# Mutating an antibody Fv against a polymorphic toxin type 50 domain-containing protein

The target is a polymorphic toxin type 50 domain-containing protein from Gammaproteobacteria.

Target sequence: MSQRQNRHTAGTQQLEERGSVGFVNSVSDAQKVLDAYHSGQVKIPGKNGQDFPVVKFEGVTGTNVNLGVGITDQPTNVFVIKGTKKPSIFPTNPN

Starting binder, with VH and VL each numbered sequentially: VH: QVQLQESGPGLVKPSQTLSLTCSFSGFSLDAPMTAVGWIRQPSGKGLEWLAHIDDDGDTVYNPSLKSRLTISKDTSKNQVSLKITSVTAADTAVYFCAHLNQLNNILPYWGQGTLVTVSS VL: DIQMTQSTSSLSASVGDRVTITCRASQSISSKLNWYQQKPGKAVKLLIYYADKLASGVPSRFSGSGSGTDYTLTISSLQQEDFATYFCQQAYSKFLTFGQGTKLEIK

Folding the sequences together gives this model.
């Protein structure tokens, strides 16, 4: 899990400085999503339009933020994973 | 307030390299899942996406133009640049830069565009 | 390559009319379809994202619908300020593509 995860984790200075995208409540929650993905606990992960993995993991609820379309506080258990060596986890639309 | 503004040469001769700069404010390319892209519109025609570059420096190019395109960024200056090599009259267009959200491929903020004419 | 087709290039209507603009994708795009408004000399404006979701600050007279390959933008009661060109864009692929545009002319 990358050090960039702090930019998407609640209560960090880095999120407060960059808070235009979603966040998870803790680094531990982000790690749970990542562990579920890598262990194969998530069946048939999707991909988003940038070909990043998309996983639904009910063990974690994150907050989706997308200010460009007016989403400020949307709960979700759907996540995008960016990066392969040091991945980061981002909440997205629950669809 | 998010704003983007394109700057370019106005006029470029055939076979030369076209260079464009997007200067933006109200967001940073350090922001996650953030990309800046280039879209062009020839007079009276539709929009053609060219390329985008994200906060990690990863790039995506339109496959039909990839051999002629180079996109780059300077995060400290809040700038993204595009180069198009070996231009012809077919490259005459209004060029837009836009914010791209990588979660969903939505372009919520665009610049006003800059006209580039390729002519002898 | 996903081709987006707007079969009507120009459309004339009067203030107060209900207007529908159509867009077709060359393959199913799973409702990942955005609509934009373009006016001369102004920045392009996002209206609708993901087929039917209204962007913040966009008047409620704008709506979107569709699925699979066929999508529509509807203006329920046309206003003078709605004179513009409207583009669809597929958000399904990282290789973004746009429709050719539909110019809405107010009589």
């Amino acid at each position: 899990m990358s050090q960039r995860q702090n930019r998407h984790t609640a209560g960090t200075q880095q999120l407060e400085e960059r808070g235009s995208v979603g966040f998870v409540n803790s680094v531990s929650d982000a790690q749970k999503v990542l562990d579920a993905y890598h262990s194969g606990q998530v069946k048939i992960p999707g991909k988003n339009g940038q070909d990043f993995p998309v996983v639904k993991f009910e063990g974690v609820t994150g907050t989706n933020v997308n200010l460009g379309v007016g989403i400020t506080d949307q709960p979700t258990n759907v996540f995008v994973i960016k990066g392969t060596k040091k991945p980061s986890i981002f909440p997205t639309n629950p669809n | 307030q998010v704003q983007l503004q394109e700057s370019g040469p106005g006029l470029v001769k055939p076979s030369q390299t076209l260079s464009l700069t997007c200067s933006f404010s109200g967001f940073s390319l350090d922001a996650p899942m953030t990309a800046v892209g280039w879209i062009r519109q020839p007079s009276g025609k539709g929009l053609e996406w060219l390329a985008h570059i994200d906060d990690d420096g990863d790039t995506v190019y339109n496959p039909s133009l990839k051999s002629r395109l180079t996109i780059s960024k300077d995060t400290s200056k809040n700038q993204v640049s595009l180069k198009i090599t070996s231009v012809t009259a077919a490259d005459t267009a209004v060029y837009f830069c836009a914010h791209l959200n990588q979660l969903n491929n939505i372009l919520p903020y665009w610049g006003q565009g800059t006209l580039v004419t390729v002519s002898s | 390559d996903i081709q987006m087709t707007q079969s009507t290039s120009s459309l004339s209507a009067s203030v107060g009319d209900r207007v529908t603009i159509t867009c077709r994708a060359s393959q199913s795009i799973s409702s990942k379809l955005n609509w934009y408004q373009q006016k001369p000399g102004k920045a392009v404006k996002l209206l609708i994202y993901y087929a039917d979701k209204l962007a913040s600050g966009v008047p409620s007279r704008f709506s979107g619908s569709g699925s699979g390959t066929d999508y529509t933008l509807t203006i329920s009661s046309l206003q003078q300020e709605d004179f513009a060109t409207y583009f669809c864009q597929q958000a399904y692929s990282k290789f973004l593509t746009f429709g050719q545009g539909t110019k809405l002319e107010i009589k």

All structures and binding outcomes described here come from computation rather than experiment.

## 1. VH D56E and VH N104I

VH D56, in CDR-H2, forms salt bridges with target R4 and K82, while VH N104, in CDR-H3, grazes target N66. Mutating them to E and I yields a binder predicted to grip more firmly than the starting design, and it becomes the running best.

VH E56 rests against target K82 without either salt bridge, VH I104 skims target N66, T92 and N93, and VH N105 gains packing on target Q50. These modest contacts do not reveal which mutation helps.

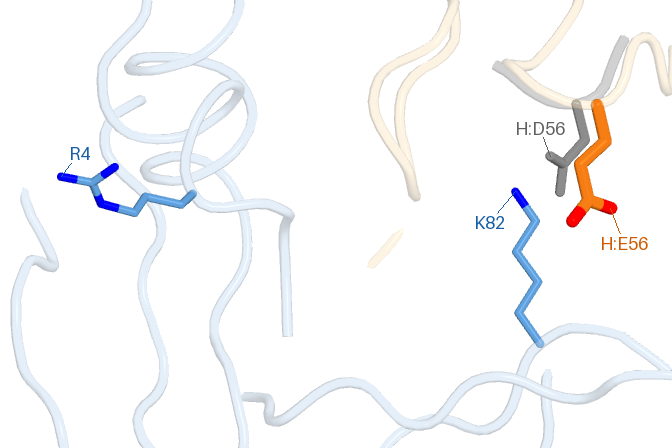
VH D56E beside target R4 and K82, with the old side chain gray, the new one orange and target residues blue. The close-ups each come from a single predicted structure, whose polar contacts are dashed; the text follows the consensus of the predictions, so the two can differ.

## 2. VH H52S and VL K94T

VH H52, in CDR-H2, hydrogen-bonds to target Q50. VL K94, in CDR-L3, lies against that glutamine, pairs backbones with target G49 and forms a salt bridge with target D51. For these mutations, the model expects binding to fall sharply, and both are discarded.

The variant cannot be placed reliably on the target. Shortening both side chains probably undermines the contacts around target Q50, although their effects cannot be separated.

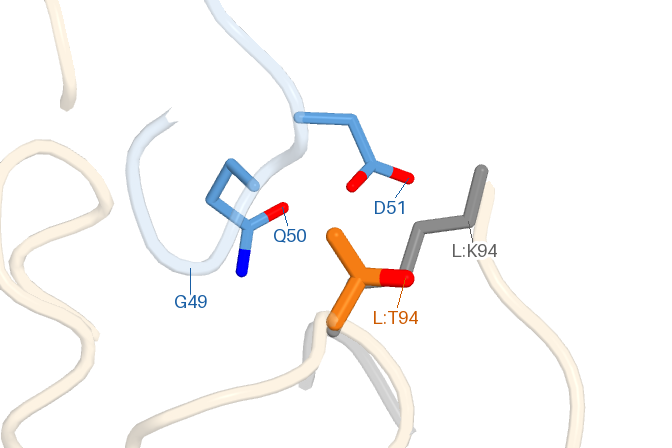
VL K94T, laid onto the earlier design's pose, near target G49, Q50 and D51.

## 3. VH N101D

In the running best, VH N101 of CDR-H3 only brushes target S20 and N66. With aspartate here, predicted binding improves, and the mutation is carried forward.

VH D101 hydrogen-bonds to target N66, plausibly because a carboxylate accepts a bond from that amide more strongly than asparagine does.

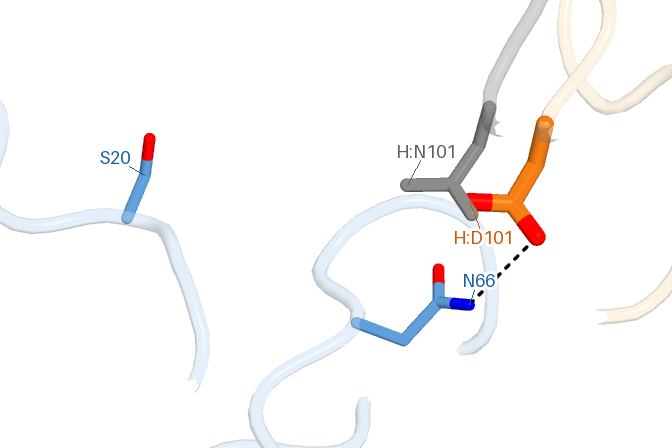
VH N101D with target S20 and N66.

## 4. VH A31P and VH D55N

VH A31, in CDR-H1, grazes target R18, and VH D55, in CDR-H2, pairs its charge with target K82. Carrying both mutations, the binder is predicted to attach about as firmly, so the running best stands.

VH P31 packs against target R18, and VH N55 hydrogen-bonds to target K82. VH Q102 trades its contacts with target F52 and K82 for a bond to Q50. The gains and losses may cancel.

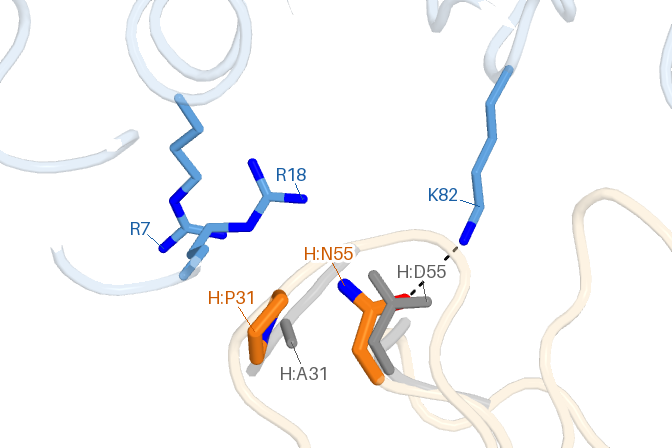
VH D55N and A31P with target R7, R18 and K82.

## 5. VH I104F and VL Y49F

VH I104 lightly touches target N66, T92 and N93, and framework residue VL Y49 leans on target V69. Phenylalanine at both sites yields a binder predicted to grip far less firmly than the running best, and neither is kept.

VH F104 packs against target N66, V69, I71 and N93, and VL F49 against target V69 and I71. However, VH L103 loses its backbone hydrogen bond to target N48, suggesting that the extra packing displaces CDR-H3.

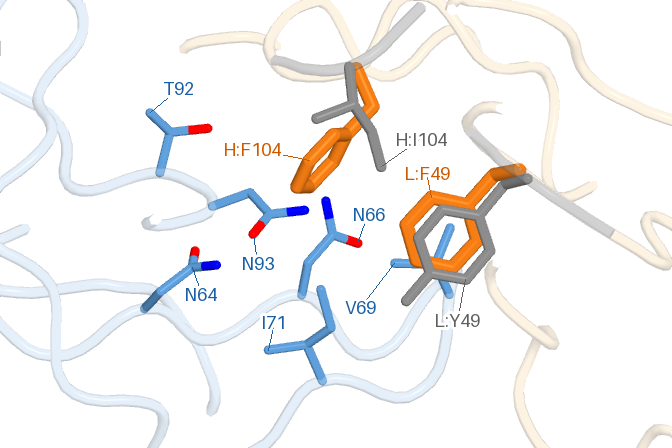
VH I104F and VL Y49F among target N66, V69, I71 and N93.

## 6. VH E56Q and VL Y49L

In the running best, VH E56 now forms a salt bridge with target R4 and rests on K82, while VL Y49 meets target V69. For this pair, the model expects binding to fall, and it is dropped.

Both new residues retain their packing, but the salt bridge disappears, and VH I106, P108 and Y109 lose their packing on target G68 and V69. Either the missing charge or the loosened loop contact could be responsible.

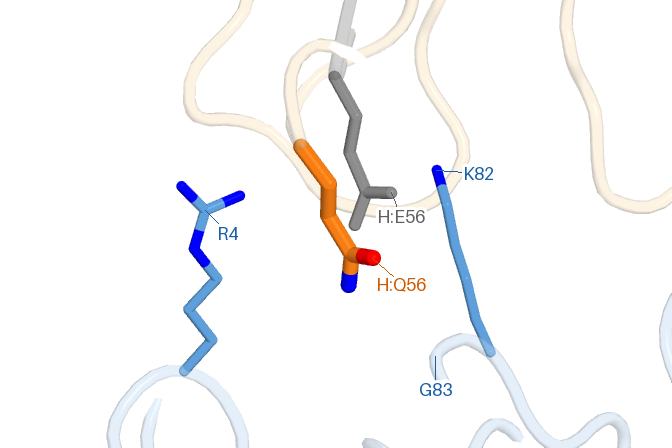
VH E56Q with target R4, K82 and G83.

## 7. VH D101N and VL F95L

VH D101 hydrogen-bonds to target N66, whereas VL F95, in CDR-L3, has no persistent contact. With these mutations, computed binding worsens, and the running best is retained.

VH N101 merely grazes target N66, and VL L95 still has no steady partner. The reversion is the likelier cause, since it undoes the gain isolated in variant 3.

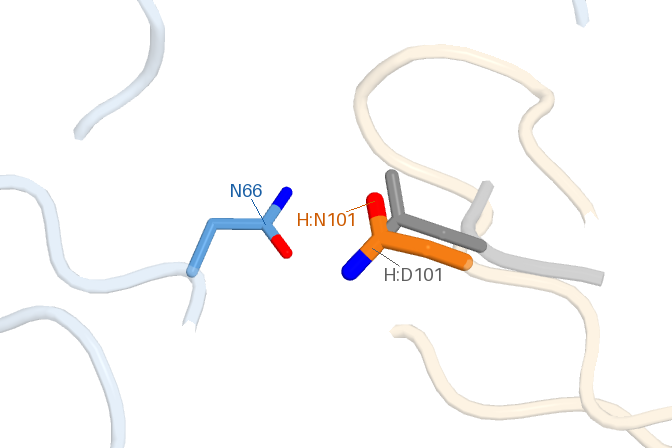
VH D101N beside target N66.

## 8. VH D30I and VH L100Y

VH D30, in CDR-H1, skims target R7 and R18, and VH L100, in CDR-H3, skims target Q50. Carrying both mutations, the binder is expected to attach less firmly, so neither is adopted.

VH I30 makes backbone hydrogen bonds to both arginines, and VH Y100 bonds to and packs against target Q50. Meanwhile, VH Q102, N105 and I106 lose contacts with target F52, Q50 and V69, respectively. The new contacts seem to displace more useful ones.

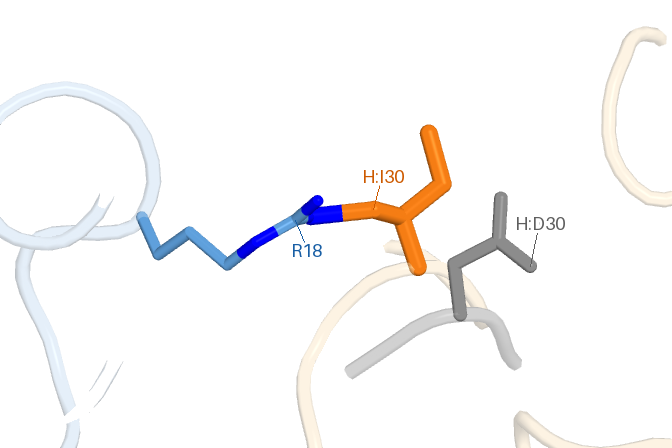
VH D30I beside target R18.

## 9. VH L103V and VH Y109D

Within CDR-H3, VH L103 packs against target V80 and makes a backbone hydrogen bond to N48, while VH Y109 covers target G68. The two mutations yield a binder predicted to grip less firmly than the running best, which stays.

VH V103 keeps the bond but packs against target T92 instead, and VH D109 has no stable contact. VH I106 and VL S56 also release target V69. The smaller side chains may fit their sites less well.

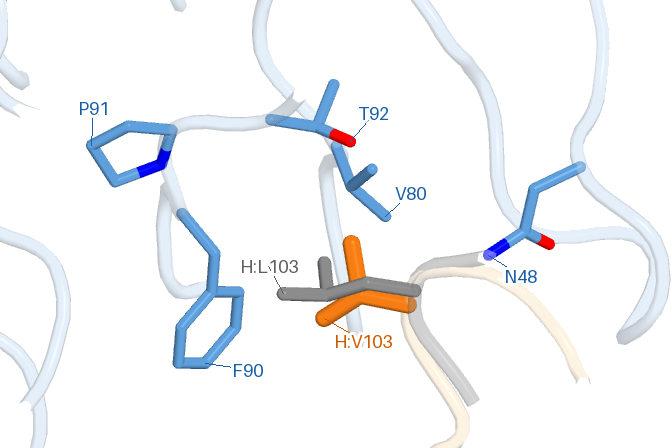
VH L103V with target N48, V80, F90 and T92.

## 10. VH I104D and VL K94R

VH I104 brushes target N66, T92 and N93, and VL K94 engages target G49, Q50 and D51. For this variant, the model expects binding to fall, and it is set aside.

VL R94 reproduces the lysine's contacts, while VH D104 grazes only target N66 and T92. Suspicion therefore falls on the aspartate.

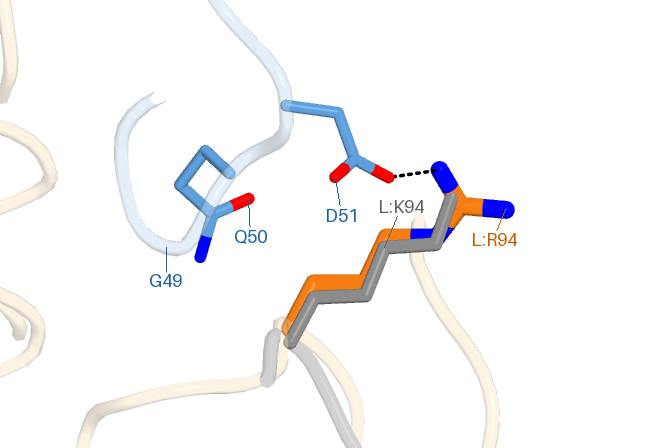
VL K94R with target G49, Q50 and D51.

## 11. VH V60I and VH Y109A

VH V60, in CDR-H2, just reaches target Q50, and VH Y109 lies on target G68. With both mutated, predicted binding worsens, and neither change is kept.

Neither new residue holds a contact, and VL S56 loses its backbone bond to target V69. Together with variant 9, this suggests that the tyrosine ring steadies the target loop, where glycine leaves the backbone accessible.

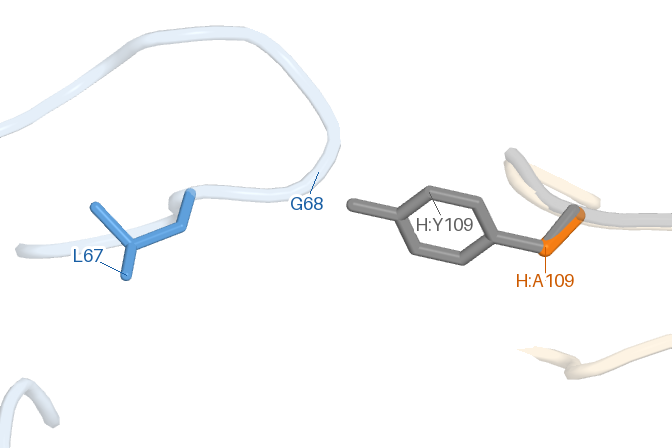
VH Y109A with target L67 and G68.

## 12. VH I104D

VH I104, at the edge of target N66, T92 and N93, now changes alone. Carrying aspartate, the binder is predicted to attach less firmly, so isoleucine stays.

VH D104 brushes target N66 and T92 without bonding to them. Its charge probably loses some hydration without gaining a partner, which could also account for variant 10.

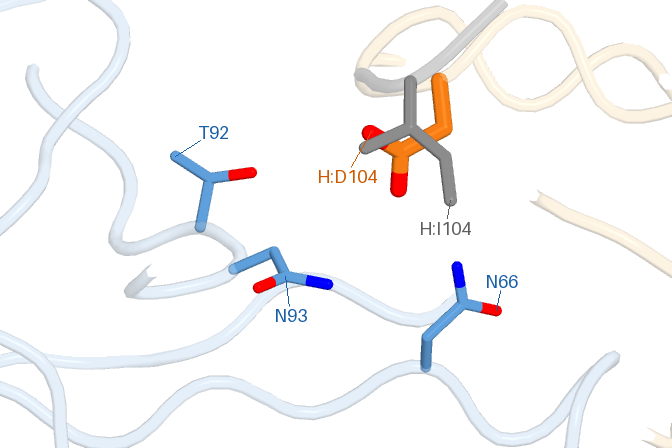
VH I104D with target N66, T92 and N93.

## 13. VL K32R

VL K32, in CDR-L1, makes glancing contact with target K47. Arginine yields a binder predicted to grip about as firmly as the running best, and it is not adopted.

VL R32 grazes target N95 instead, and VL Y50 gains packing on target N93. The position appears peripheral.

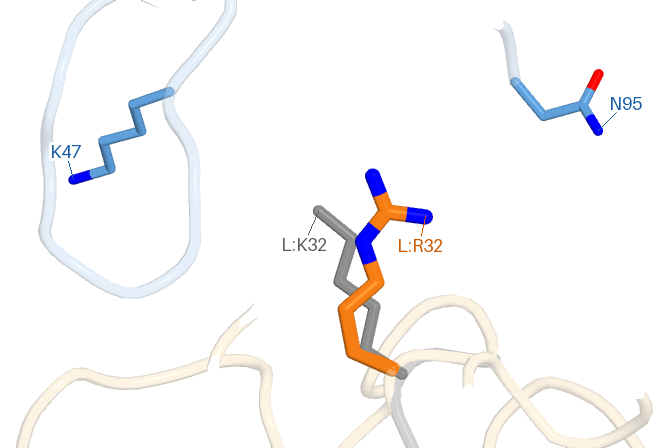
VL K32R with target K47 and N95.

## 14. VH I104L and VL S56T

VH I104 skims target N66, T92 and N93, while VL S56, in CDR-L2, pairs backbones with target V69. For these mutations, the model expects binding roughly to hold, leaving the running best unchanged.

VH L104 packs against target N93, and VL T56 hydrogen-bonds to the backbone of target V69 and G70. Both preserve the original chemistry, which may explain the tolerance.

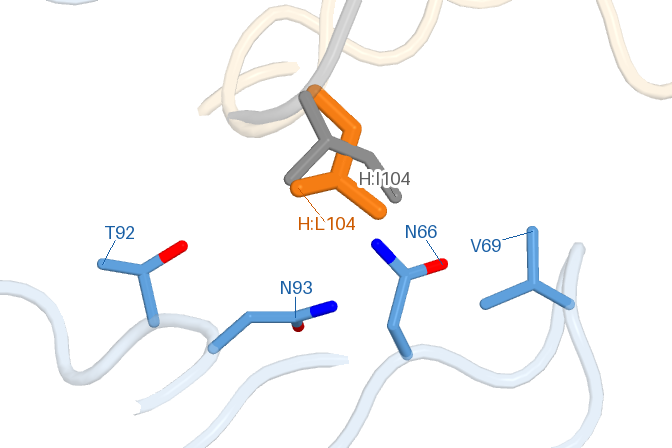
VH I104L with target N66, V69, T92 and N93.

## 15. VH L100K

VH L100 has only marginal contact with target Q50. With lysine here, computed binding stays about level, and leucine is retained.

VH K100 remains equally marginal. VH E56 gains a salt bridge to target K82, perhaps offsetting the contacts that VH Q102 loses with target F52 and K82.

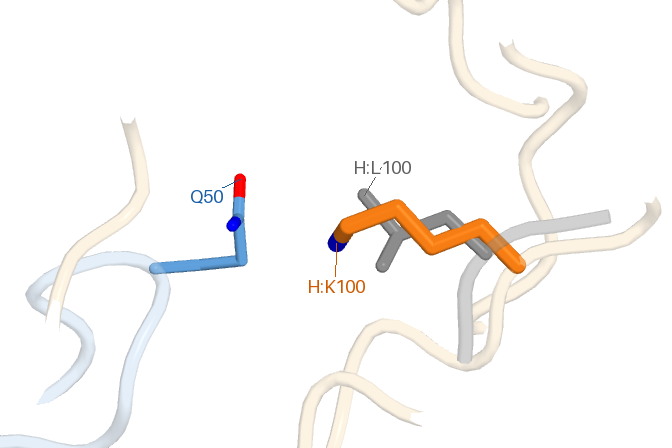
VH L100K beside target Q50.

## 16. VH E56D and VL K32Q

VH E56 pairs with target R4 and rests on K82, and VL K32 grazes target K47. Carrying both mutations, the binder is expected to attach with similar firmness, and the running best stands.

VH D56 forms salt bridges with target R4 and K82, VL Q32 has no lasting contact, and VH I106 leaves target V69. Either acid seems acceptable, hinting that VH N104I mattered more in variant 1.

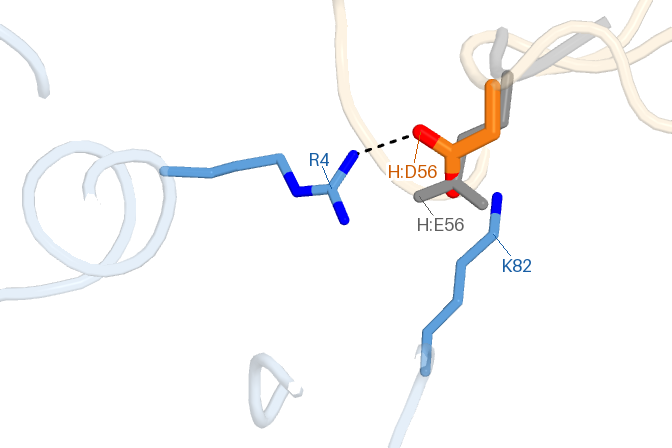
VH E56D with target R4 and K82.

## 17. VH I104H and VL S56F

VH I104 brushes target N66, T92 and N93, and VL S56 shares a backbone hydrogen bond with target V69. These mutations yield a binder predicted to grip far less firmly than the running best, and both are rejected.

VH H104 only grazes target N66, while VL F56 loses the bond and skims target G68. Either ring may be too bulky for its site.

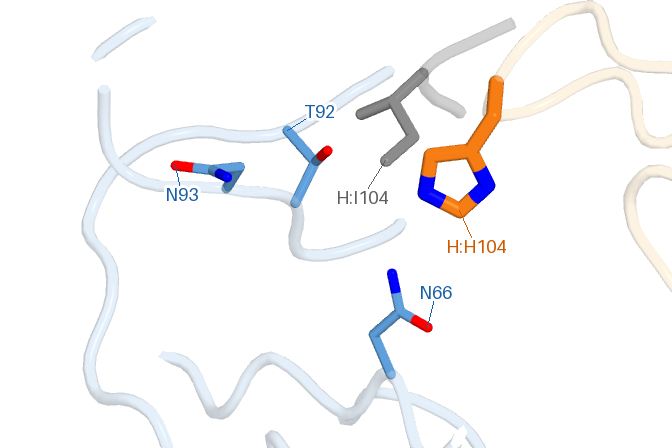
VH I104H with target N66, T92 and N93.

## 18. VH D55Y and VH N105T

VH D55 forms a salt bridge with target K82, while VH N105, in CDR-H3, rests on target G49 and hydrogen-bonds to Q50. For this pair, the model expects binding to rise, and the variant becomes the running best.

VH T105 keeps the hydrogen bond, and VH Y55 lightly touches target K82 and F90. Target K82 loses some packing and its bond to VH Q102 but gains salt bridges with VH E56 and D58. This rearranged charge pairing may explain the gain, though neither mutation is isolated.

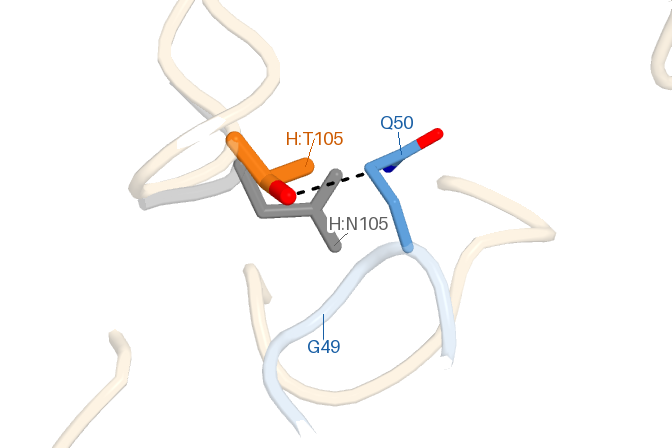
VH N105T with target G49 and Q50.

## The final design and what the target favors

Variant 18 is the best overall, carrying VH D55Y, D56E, N101D, N104I and N105T with VL unchanged. Its predicted binding is far better than the starting design's, and its interface is modelled with moderate confidence.

Final sequence: VH: QVQLQESGPGLVKPSQTLSLTCSFSGFSLDAPMTAVGWIRQPSGKGLEWLAHIDYEGDTVYNPSLKSRLTISKDTSKNQVSLKITSVTAADTAVYFCAHLDQLITILPYWGQGTLVTVSS VL: DIQMTQSTSSLSASVGDRVTITCRASQSISSKLNWYQQKPGKAVKLLIYYADKLASGVPSRFSGSGSGTDYTLTISSLQQEDFATYFCQQAYSKFLTFGQGTKLEIK

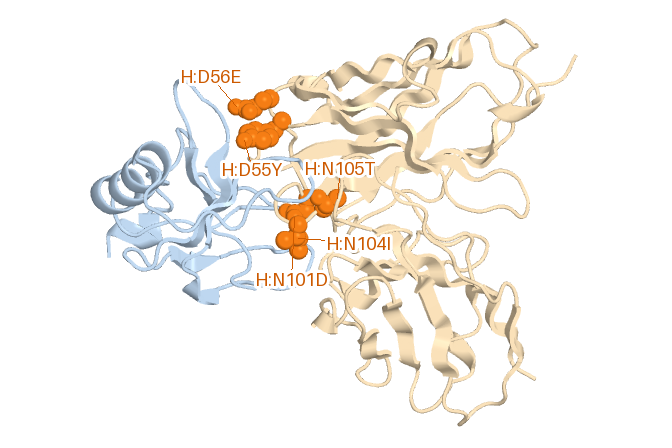
The final complex, with the target pale blue, the binder pale orange and side chains that differ from the start as orange spheres.

The predictions favor acids at VH 54, 56 and 58 around target K82, and aspartate at VH 101 facing target N66. The target loop from N48 to D51 is held by hydrogen bonds from VH H52 and T105, backbone bonds involving VH Q102 and L103, and a long basic side chain at VL 94.

Nonpolar contacts complete the site. VH P32, M33 and L103 cover target V21, F52, V80 and F90, while VH I106, P108 and Y109 and VL Y49 enclose target G68 and V69. A medium aliphatic residue is preferred at VH 104, and a small hydroxyl-bearing one at VL 56.

The predictions disfavor aspartate at VH 104. On the weaker evidence of paired mutations, they also disfavor rings at VH 104 or VL 56, smaller residues at VH 52, VH 109 or VL 94, and added bulk that costs existing CDR-H3 contacts.